# Side-chain replacements in a nanobody against a DUF3783 protein

The target is a DUF3783 domain-containing protein from Lachnospiraceae. The site spans a largely hydrophobic stretch of β-sheet and the neighbouring helices, which carry several glutamates.

Target sequence: MSKNDGEIVLLFGFEEQQLKAVQMVLYLQQITGRCVAKQAYGMPLKLLAAKEEPLCLAPSDMRELDGQMIVFAGLSGEKLERTLALLRANPACGKIPYKAVLTQTNQEWNAYALLDELKREHAAMHGRTGD

Starting nanobody: QVQLVESGGGLVQPGGSLRLSCAASGFSIGIGIVGWYRQAPGKQRELVARFFHGVIANYADSVKGRFTISGDNAKNTVYLQMNSLKPEDTAVYYCNAREGYLIDLDEEYFYWGQGTQVTVSS

Structure prediction before any mutation:
């Protein structure tokens, strides 16, 4: 059983103004928004979403993420959908194309691996739709 | 070629039950987002239930407590168990789905089935 049973949203690569807007949406929904530091991008996502902060950060190369990403952990379906709608409705949140739910499979990945996958999926949609 | 096929619709008395199936081919439904929608005559299509990656479910208020979404990855199929059916549940039921971890997408990026008729007799 996972020790992470709380509502946590991981935020990767957001700038000050946009971060404040996104965090406000999460705060008003009573969801913990956790801004992930670059030295933690190599850690498994399940550790970043743990109820307690990670105990050990062992960054390998401190690479930047090429993009912004949100990962939702522990939310009910109703709260997830409501939060997505609020993010879309707030212009200060901007466009955030890379969003995912923490799953049994991707929780073992790090931020680089998940973002790469989301980018691959996003790019594939344009080829599939003819856009 | 990706294909979604709904089945399990039919005629049922009020208070009865039906189980709808959405069988997928051409992609893995277990690592994606699946939605059940319905459209009654003269009404707009509405979301009934959505299933994220086989683990997170959301339901329309009108069906909460009566409908349950579930999946069987071995059969690449998602189910909608409909209990305590009411005449207002009469509609054509559609499933849609998309494989992958990316969420919060417009419905144009989803594949759709052909629909299955559910009729709850008065």
């Amino acid at each position: 059983m996972s020790k992470n049973d709380g509502e946590i949203v991981l935020l990767f690569g957001f700038e000050e103004q946009q971060l404040k807007a996104v965090q406000m949406v999460l705060y008003l929904q009573q969801i913990t928004g956790r801004c992930v530091a670059k030295q933690a991008y190599g850690m498994p996502l399940k550790l970043l979403a743990a109820k307690e902060e990670p105990l050990c950060l062992a960054p390998s190369d401190m690479r930047e993420l090429d993009g912004q990403m949100i990962v939702f952990a522990g939310l009910s379906g109703e709260k997830l959908e409501r939060t997505l709608a609020l993010l879309r409705a707030n212009p200060a949140c901007g466009k955030i194309p890379y969003k995912a739910v923490l799953t049994q499979t991707n929780q073992e990945w790090n931020a680089y691996a998940l973002l790469d996958e989301l980018k691959r999926e996003h790019a594939a949609m344009h080829g599939r739709t003819g856009d | 070629q990706v294909q979604l096929v709904e089945s399990g619709g039919g005629l049922v008395q009020p208070g009865g039950s039906l189980r709808l199936s959405c069988a997928a081919s051409g992609f893995s439904i277990g690592i994606g987002i699946v939605g059940w929608y319905r459209q009654a005559p003269g009404k707009q299509r509405e979301l009934v239930a959505r299933f994220f990656h086989g683990v997170i479910a959301n339901y329309a208020d009108s069906v909460k407590g009566r409908f349950t979404i579930s999946g069987d990855n071995a059969k690449n199929t998602v189910y909608l168990q409909m209990n305590s059916l009411k005449p207002e549940d009469t509609a054509v039921y559609y499933c849609n789905a998309r494989e992958g971890y990316l969420i919060d997408l417009d419905e144009e990026y989803f594949y759709w089935g052909q629909g299955t008729q559910v009729t709850v007799s008065s």

Numbering runs sequentially along each chain and follows no antibody scheme. All structures and outcomes here come from a computational model and, though plausible, have not been checked by experiment.

The nanobody engages the site mainly through its CDR2 and CDR3 loops. Each candidate is built from and compared with the incumbent, the best design so far, and its replacements carry forward only if it becomes the new incumbent.

## Aspartate in place of Asn58, threonine in place of Tyr101

With aspartate at CDR2 position 58 and threonine at CDR3 position 101, predicted affinity falls. Asp58 keeps the asparagine's contacts but brings a negative charge near target Glu81. Thr101 retains a backbone hydrogen bond to target Glu121, yet trades the tyrosine's packing against target Thr103, Asn106, Trp109 and Glu117 for contact with Leu118. Binder Asp104 also loses its salt bridge to target Arg88. Either replacement could be responsible.

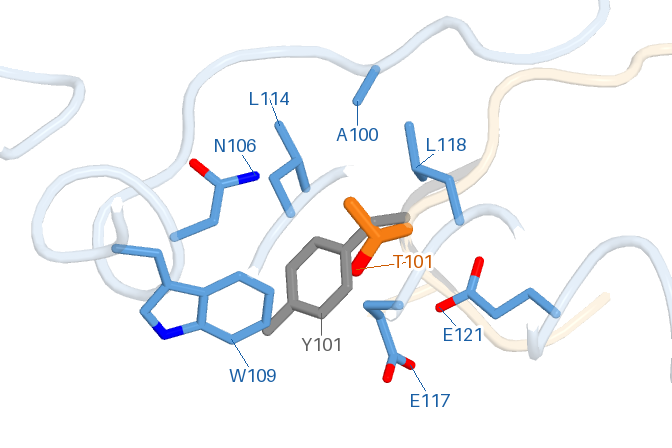
Threonine (orange) in place of Tyr101 (gray), with target residues including Asn106, Trp109 and Leu118 in blue. Here and below, any dashes link polar atoms that lie close in one sampled model; the discussion ignores those that don't recur across predictions.

## Arginine in place of Ile103

Arginine at CDR3 position 103 makes the candidate far less likely to bind, by the model. The isoleucine nestles among target Phe72, Leu84, Lys99, Ala100 and Val101, and its backbone hydrogen-bonds to that of Lys99. The arginine variant cannot be placed reliably, probably because this mostly nonpolar pocket offers a buried charge little compensation.

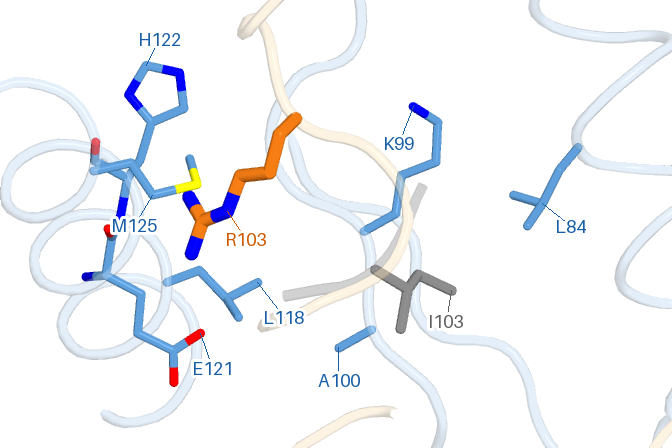
Arginine in place of Ile103, overlaid on the incumbent's pose near target Leu84, Lys99 and Ala100.

## Glutamate in place of Asn58

Predicted affinity falls when glutamate takes position 58. The asparagine lies against target Gly77, Glu78 and Glu81 and hydrogen-bonds to the Glu78 backbone. Glutamate loses the Glu78 interactions and, like aspartate earlier, sits close to Glu81, suggesting that this acidic helix repels another carboxylate.

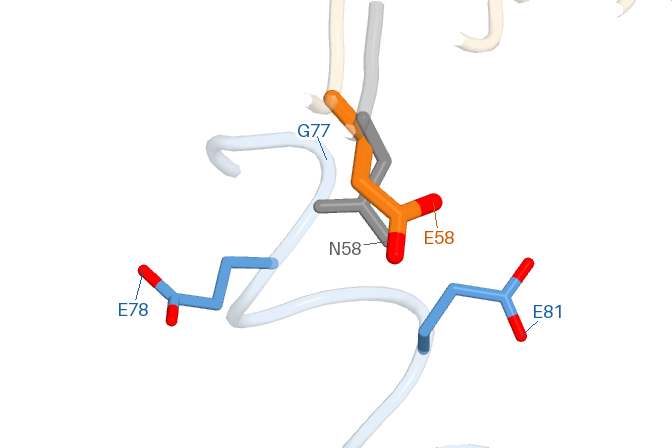
Glutamate in place of Asn58, beside target Gly77, Glu78 and Glu81.

## Aspartate in place of Glu108

Shortening CDR3 residue 108 to aspartate leaves predicted affinity about level, and the incumbent stays. Neither side chain makes lasting contact with the target, and the charge is conserved.

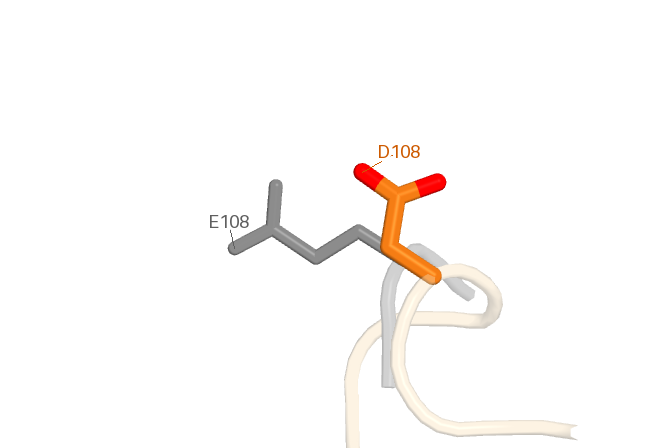
Aspartate in place of Glu108, with no target residue near enough to show.

## Tryptophan in place of Ile103

The model rates a candidate with tryptophan at 103 less likely to bind. The backbone bond to target Lys99 survives, but the side chain gives up target Phe72 and Ala100 and reaches Leu80. Binder Phe52 meanwhile loses target Leu80 and Glu81, and binder Tyr101 loses target Thr103. The indole appears too bulky to occupy the pocket without disturbing its neighbours.

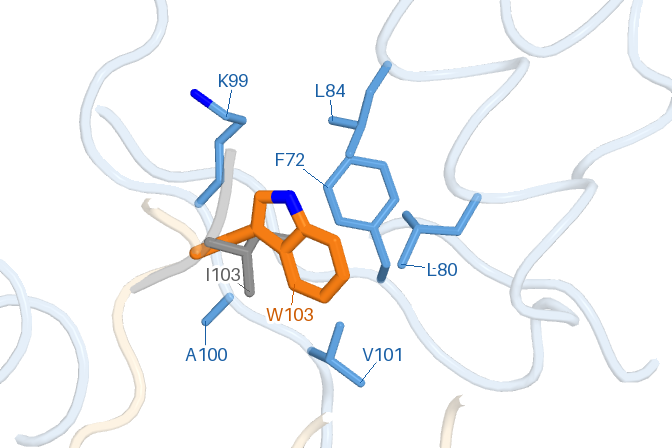
Tryptophan in place of Ile103, among target Phe72, Leu80, Leu84 and Val101.

## Aspartate in place of Phe110

Aspartate at CDR3 position 110 brings a large fall in predicted affinity. Neither residue touches the target consistently, so the contacts do not explain it. The phenylalanine may support the loop's shape from within the nanobody.

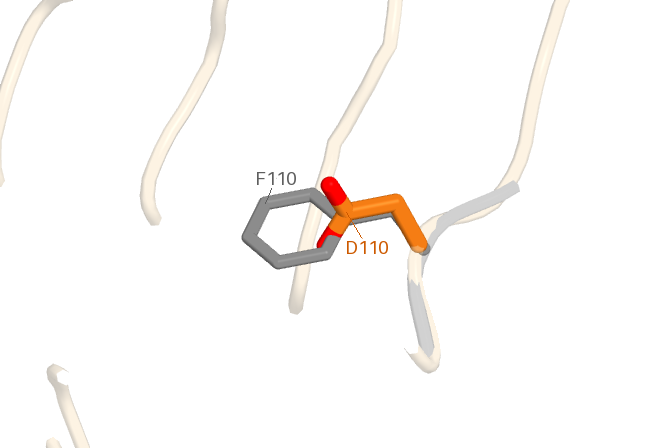
Aspartate in place of Phe110, with no target residue in drawing range.

## Aspartate in place of Gly100

When aspartate takes CDR3 position 100, predicted affinity falls steeply. The glycine only grazes target Glu121, and the variant has no dependable modelled pose. An added side chain may crowd the loop or restrict its backbone, and a carboxylate could also repel Glu121.

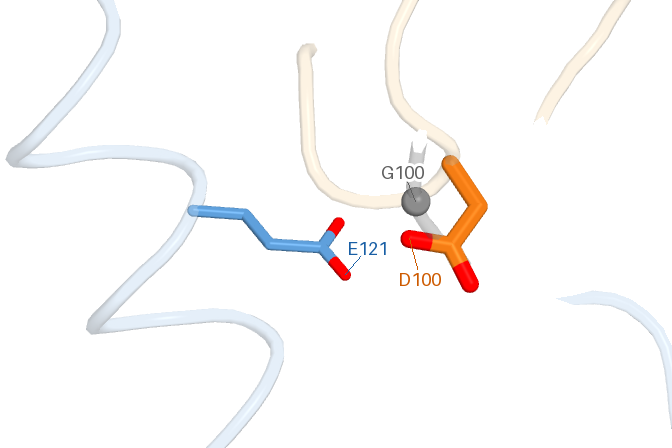
Aspartate in place of Gly100, overlaid on the incumbent's pose beside target Glu121.

## Tryptophan in place of Ile103, serine in place of Glu108

Pairing tryptophan at 103 with serine at 108 lowers predicted affinity. Trp103 again leaves target Phe72 and Ala100, and binder Phe52 and Tyr101 lose the same contacts as with tryptophan alone. Ser108 has no stable target partner, and a new hydrogen bond from binder Asn58 to target Glu81 is apparently not enough to compensate.

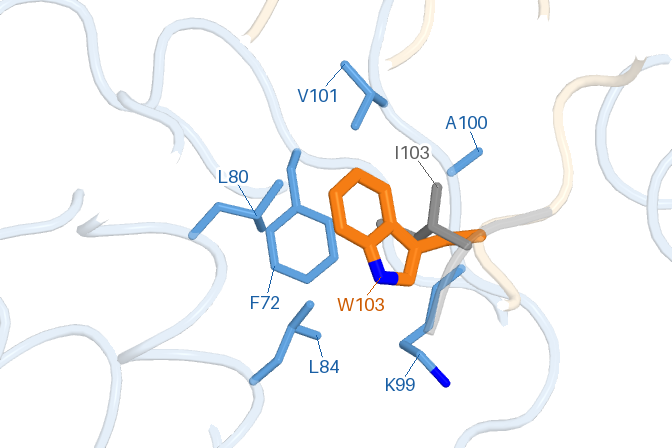
Tryptophan in place of Ile103 in the candidate with Ser108, near target Phe72, Leu80 and Ala100.

## Serine in place of Leu102

With serine at CDR3 position 102, predicted affinity rises, and this candidate becomes the incumbent. The leucine rests against target Tyr98, Leu118, Glu121, His122 and Met125, whereas serine keeps only the backbone hydrogen bond to Glu121. Elsewhere, binder Leu105 gains target Leu84 and binder Tyr109 gains target His126, while binder Ile56, Tyr101 and Asp104 shed some packing. The contacts do not readily account for the gain, although a small polar residue may let the loop settle differently.

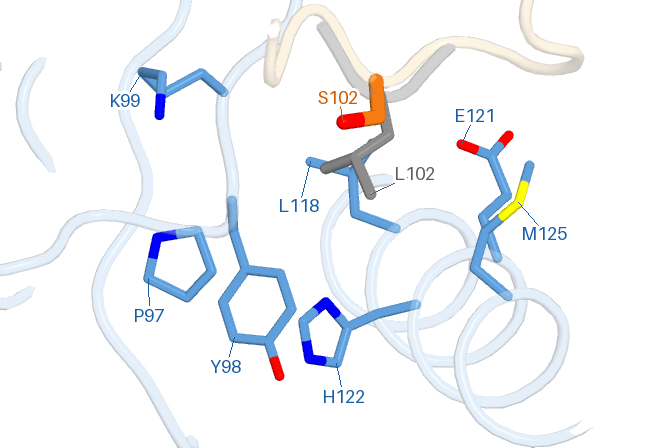
Serine in place of Leu102, facing target Tyr98, Leu118, Glu121, His122 and Met125.

## Valine in place of Asp104

Valine at CDR3 position 104 makes little difference to predicted affinity and is not kept. In the new incumbent, the aspartate merely brushes target Pro97 and Lys99. Valine adds nonpolar contact with target Met125, but other gains come with losses, including binder Tyr101's contact with target Glu117, so the changes may cancel.

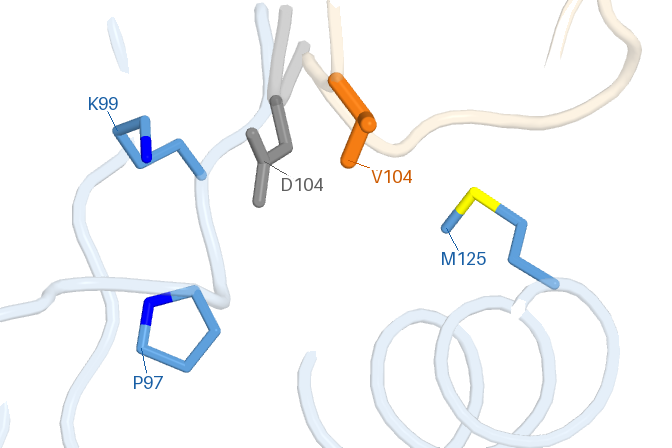
Valine in place of Asp104, near target Pro97, Lys99 and Met125.

## Tyrosine in place of His53, leucine in place of Ile103

A candidate with tyrosine at CDR2 position 53 and leucine at 103 is more likely to bind, by the model, and both join Ser102 in the incumbent. Tyr53 keeps the histidine's contact with target Thr103 and extends to target Val101. Leu103 preserves the isoleucine's pocket contacts and backbone bond, while binder Leu105 loses target Leu84. Broader aromatic coverage or a better aliphatic fit could explain the rise, but the two replacements are not tested separately.

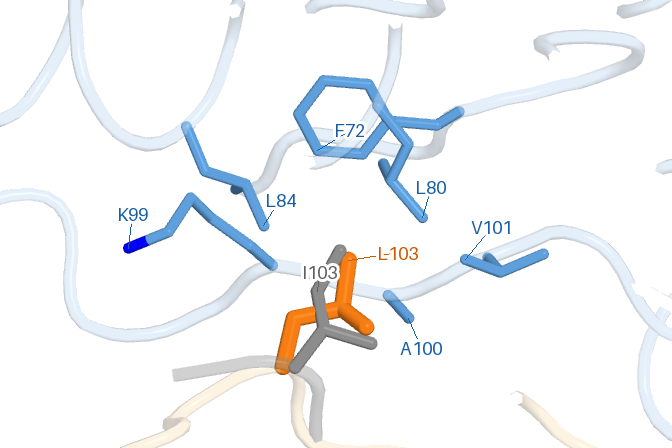
Leucine in place of Ile103, among target Phe72, Leu84, Lys99, Ala100 and Val101.

## Glutamine in place of Asn58, glutamate in place of Ser102

Predicted affinity falls sharply with glutamine at 58 and glutamate at 102. Gln58 keeps the incumbent's hydrogen bond to target Glu81 but loses the one to the Glu78 backbone, and binder Arg50 and Phe52 no longer pack against Glu81. Glu102 gains hydrogen bonds to target His122 while placing its charge near target Glu121. Repulsion, a disturbed CDR2 or both may outweigh the new bonds.

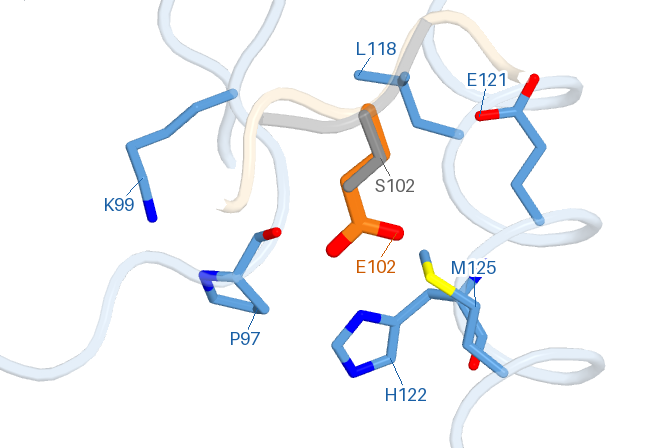
Glutamate in place of Ser102, near target Leu118, Glu121 and His122.

## Tyrosine in place of Gly100

Tyrosine at 100 leaves the nanobody much less likely to bind, by the model. The ring lies against target Glu121 and Met125, making more contact than glycine does. Since both a neutral aromatic and aspartate fare badly here, the loop probably depends on glycine's small size or backbone freedom.

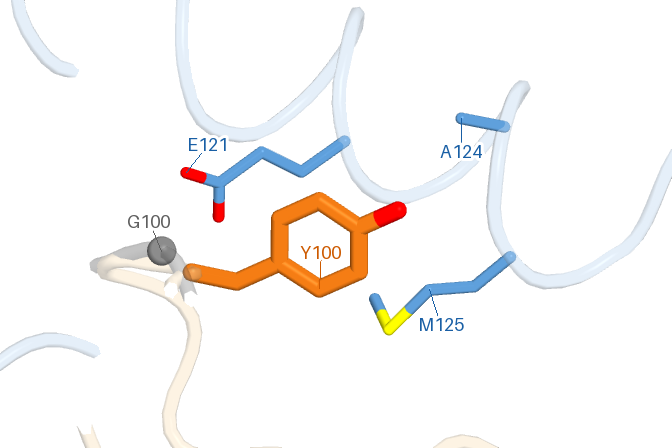
Tyrosine in place of Gly100, beside target Glu121, Ala124 and Met125.

## Leucine in place of both Ala57 and Tyr101

Leucines at 57 and 101 together reduce predicted affinity. Leu57 forms a backbone hydrogen bond with target Gly77, which alanine scarcely reaches. However, binder Asn58 loses its bond to target Glu78, and binder Asp61 comes close to that same acid. Leu101 keeps its backbone bond but packs only against target Trp109. As with threonine, losing the broad ring plausibly matters, though neither candidate isolates it.

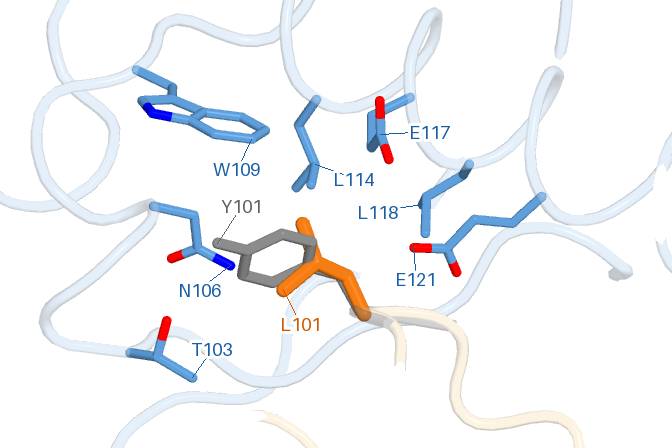
Leucine in place of Tyr101, near target Thr103, Asn106, Trp109 and Glu117.

## Tyrosine in place of both Ile56 and Gly100

Tyrosines at 56 and 100 produce a large drop in predicted affinity. Tyr56 settles against target Leu75, which isoleucine only skims, and Tyr100 again meets target Glu121 and Met125. Binder Asn58 loses its bond to target Glu78, and binder Arg98 loses target Met125. Tyr100 alone causes a large fall, so Tyr56 cannot be judged.

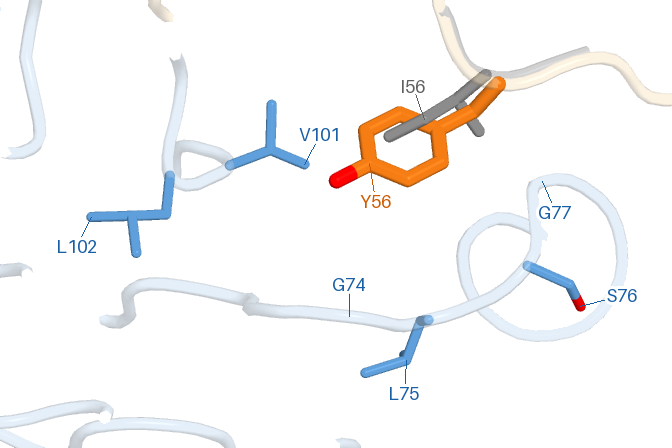
Tyrosine in place of Ile56, near target Leu75, Ser76, Gly77 and Val101.

## Isoleucine in place of Asp104

With isoleucine at 104, the candidate is about as likely to bind, by the model, and the incumbent stands. A glancing contact with target Met125 becomes firmer and binder Ser102 gains a hydrogen bond to target Glu121, but binder Tyr101 loses target Glu117. As with valine, the added hydrophobic contact brings no clear benefit.

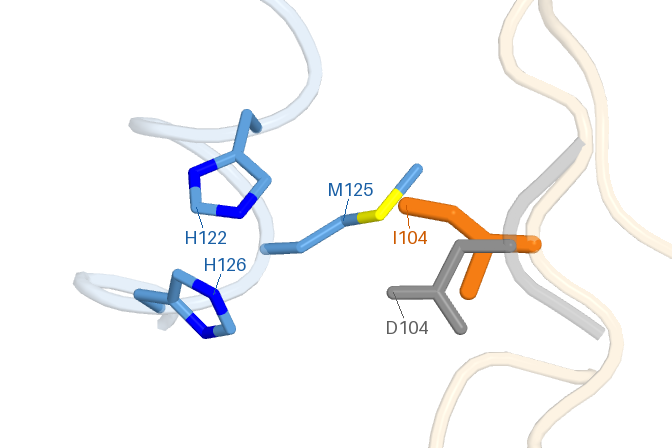
Isoleucine in place of Asp104, beside target His122, Met125 and His126.

## Methionine in place of Ser102

Predicted affinity holds roughly steady with methionine at 102, so serine stays. Methionine keeps the backbone bond and restores much of the original leucine's packing, against target Leu118, Glu121, His122 and Met125. Filling this space seems optional, and size alone cannot explain serine's advantage over leucine.

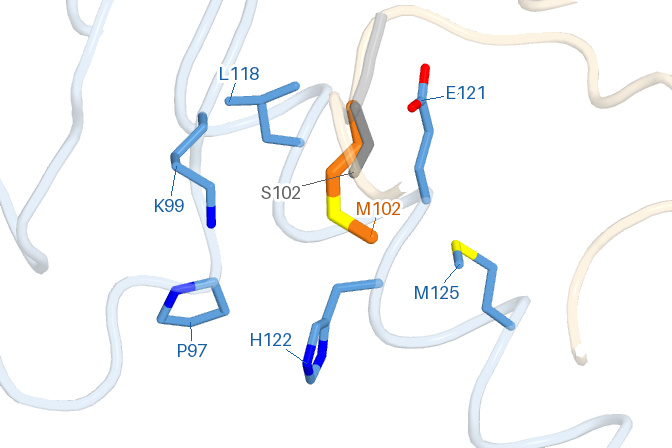
Methionine in place of Ser102, facing target Leu118, Glu121, His122 and Met125.

## Glycine in place of Arg50, isoleucine in place of Leu103

Glycine at CDR2 position 50, combined with a return to isoleucine at 103, makes predicted affinity fall a long way. The model finds no trustworthy arrangement for this complex. In the incumbent, Arg50 forms a salt bridge with target Glu81. Because isoleucine fits the pocket in earlier designs, removing the arginine is the likelier cause, although it is not tested alone.

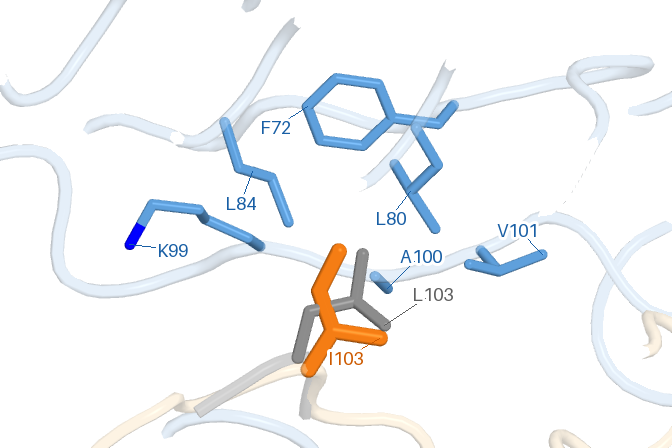
Isoleucine in place of Leu103, with target Phe72, Leu80, Leu84 and Val101.

## The final design and what the target favors

The best design carries tyrosine in place of His53, serine in place of Leu102 and leucine in place of Ile103. It is far more likely to bind than the starting nanobody, by the model, and its interface is predicted with confidence.

Final nanobody: QVQLVESGGGLVQPGGSLRLSCAASGFSIGIGIVGWYRQAPGKQRELVARFFYGVIANYADSVKGRFTISGDNAKNTVYLQMNSLKPEDTAVYYCNAREGYSLDLDEEYFYWGQGTQVTVSS

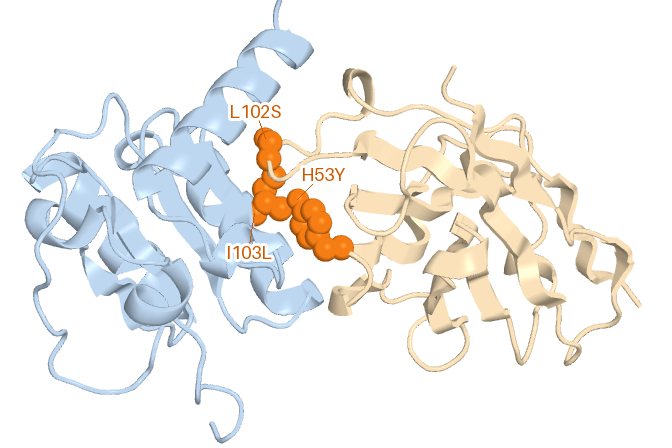
The final complex, with the target pale blue, the nanobody pale orange and its Tyr53, Ser102 and Leu103 side chains as orange spheres.

In CDR3, the predictions favor a medium-sized aliphatic residue at 103, filling the pocket by target Phe72 and Leu84 while its backbone pairs with Lys99. Tryptophan fares worse there, and arginine far worse. Tyrosine appears to suit binder position 101, spreading across target Asn106, Trp109 and Glu117. The backbones of binder residues 101 and 102 hydrogen-bond to target Glu121, with serine or methionine serving about equally at 102.

Against the helix bearing target Glu78 and Glu81, the favored design presents positive or neutral polar side chains: Arg50, Asn58 and framework Lys64. Its aromatic Phe52 and Tyr53 add packing against target Leu80 and Val101, respectively.

The predictions argue against acidic residues near the target's glutamates, most clearly at binder position 58 and possibly at 102. They also favor keeping binder Gly100 and Phe110, despite their slight or absent target contact, whereas positions 104 and 108 tolerate the single replacements tried.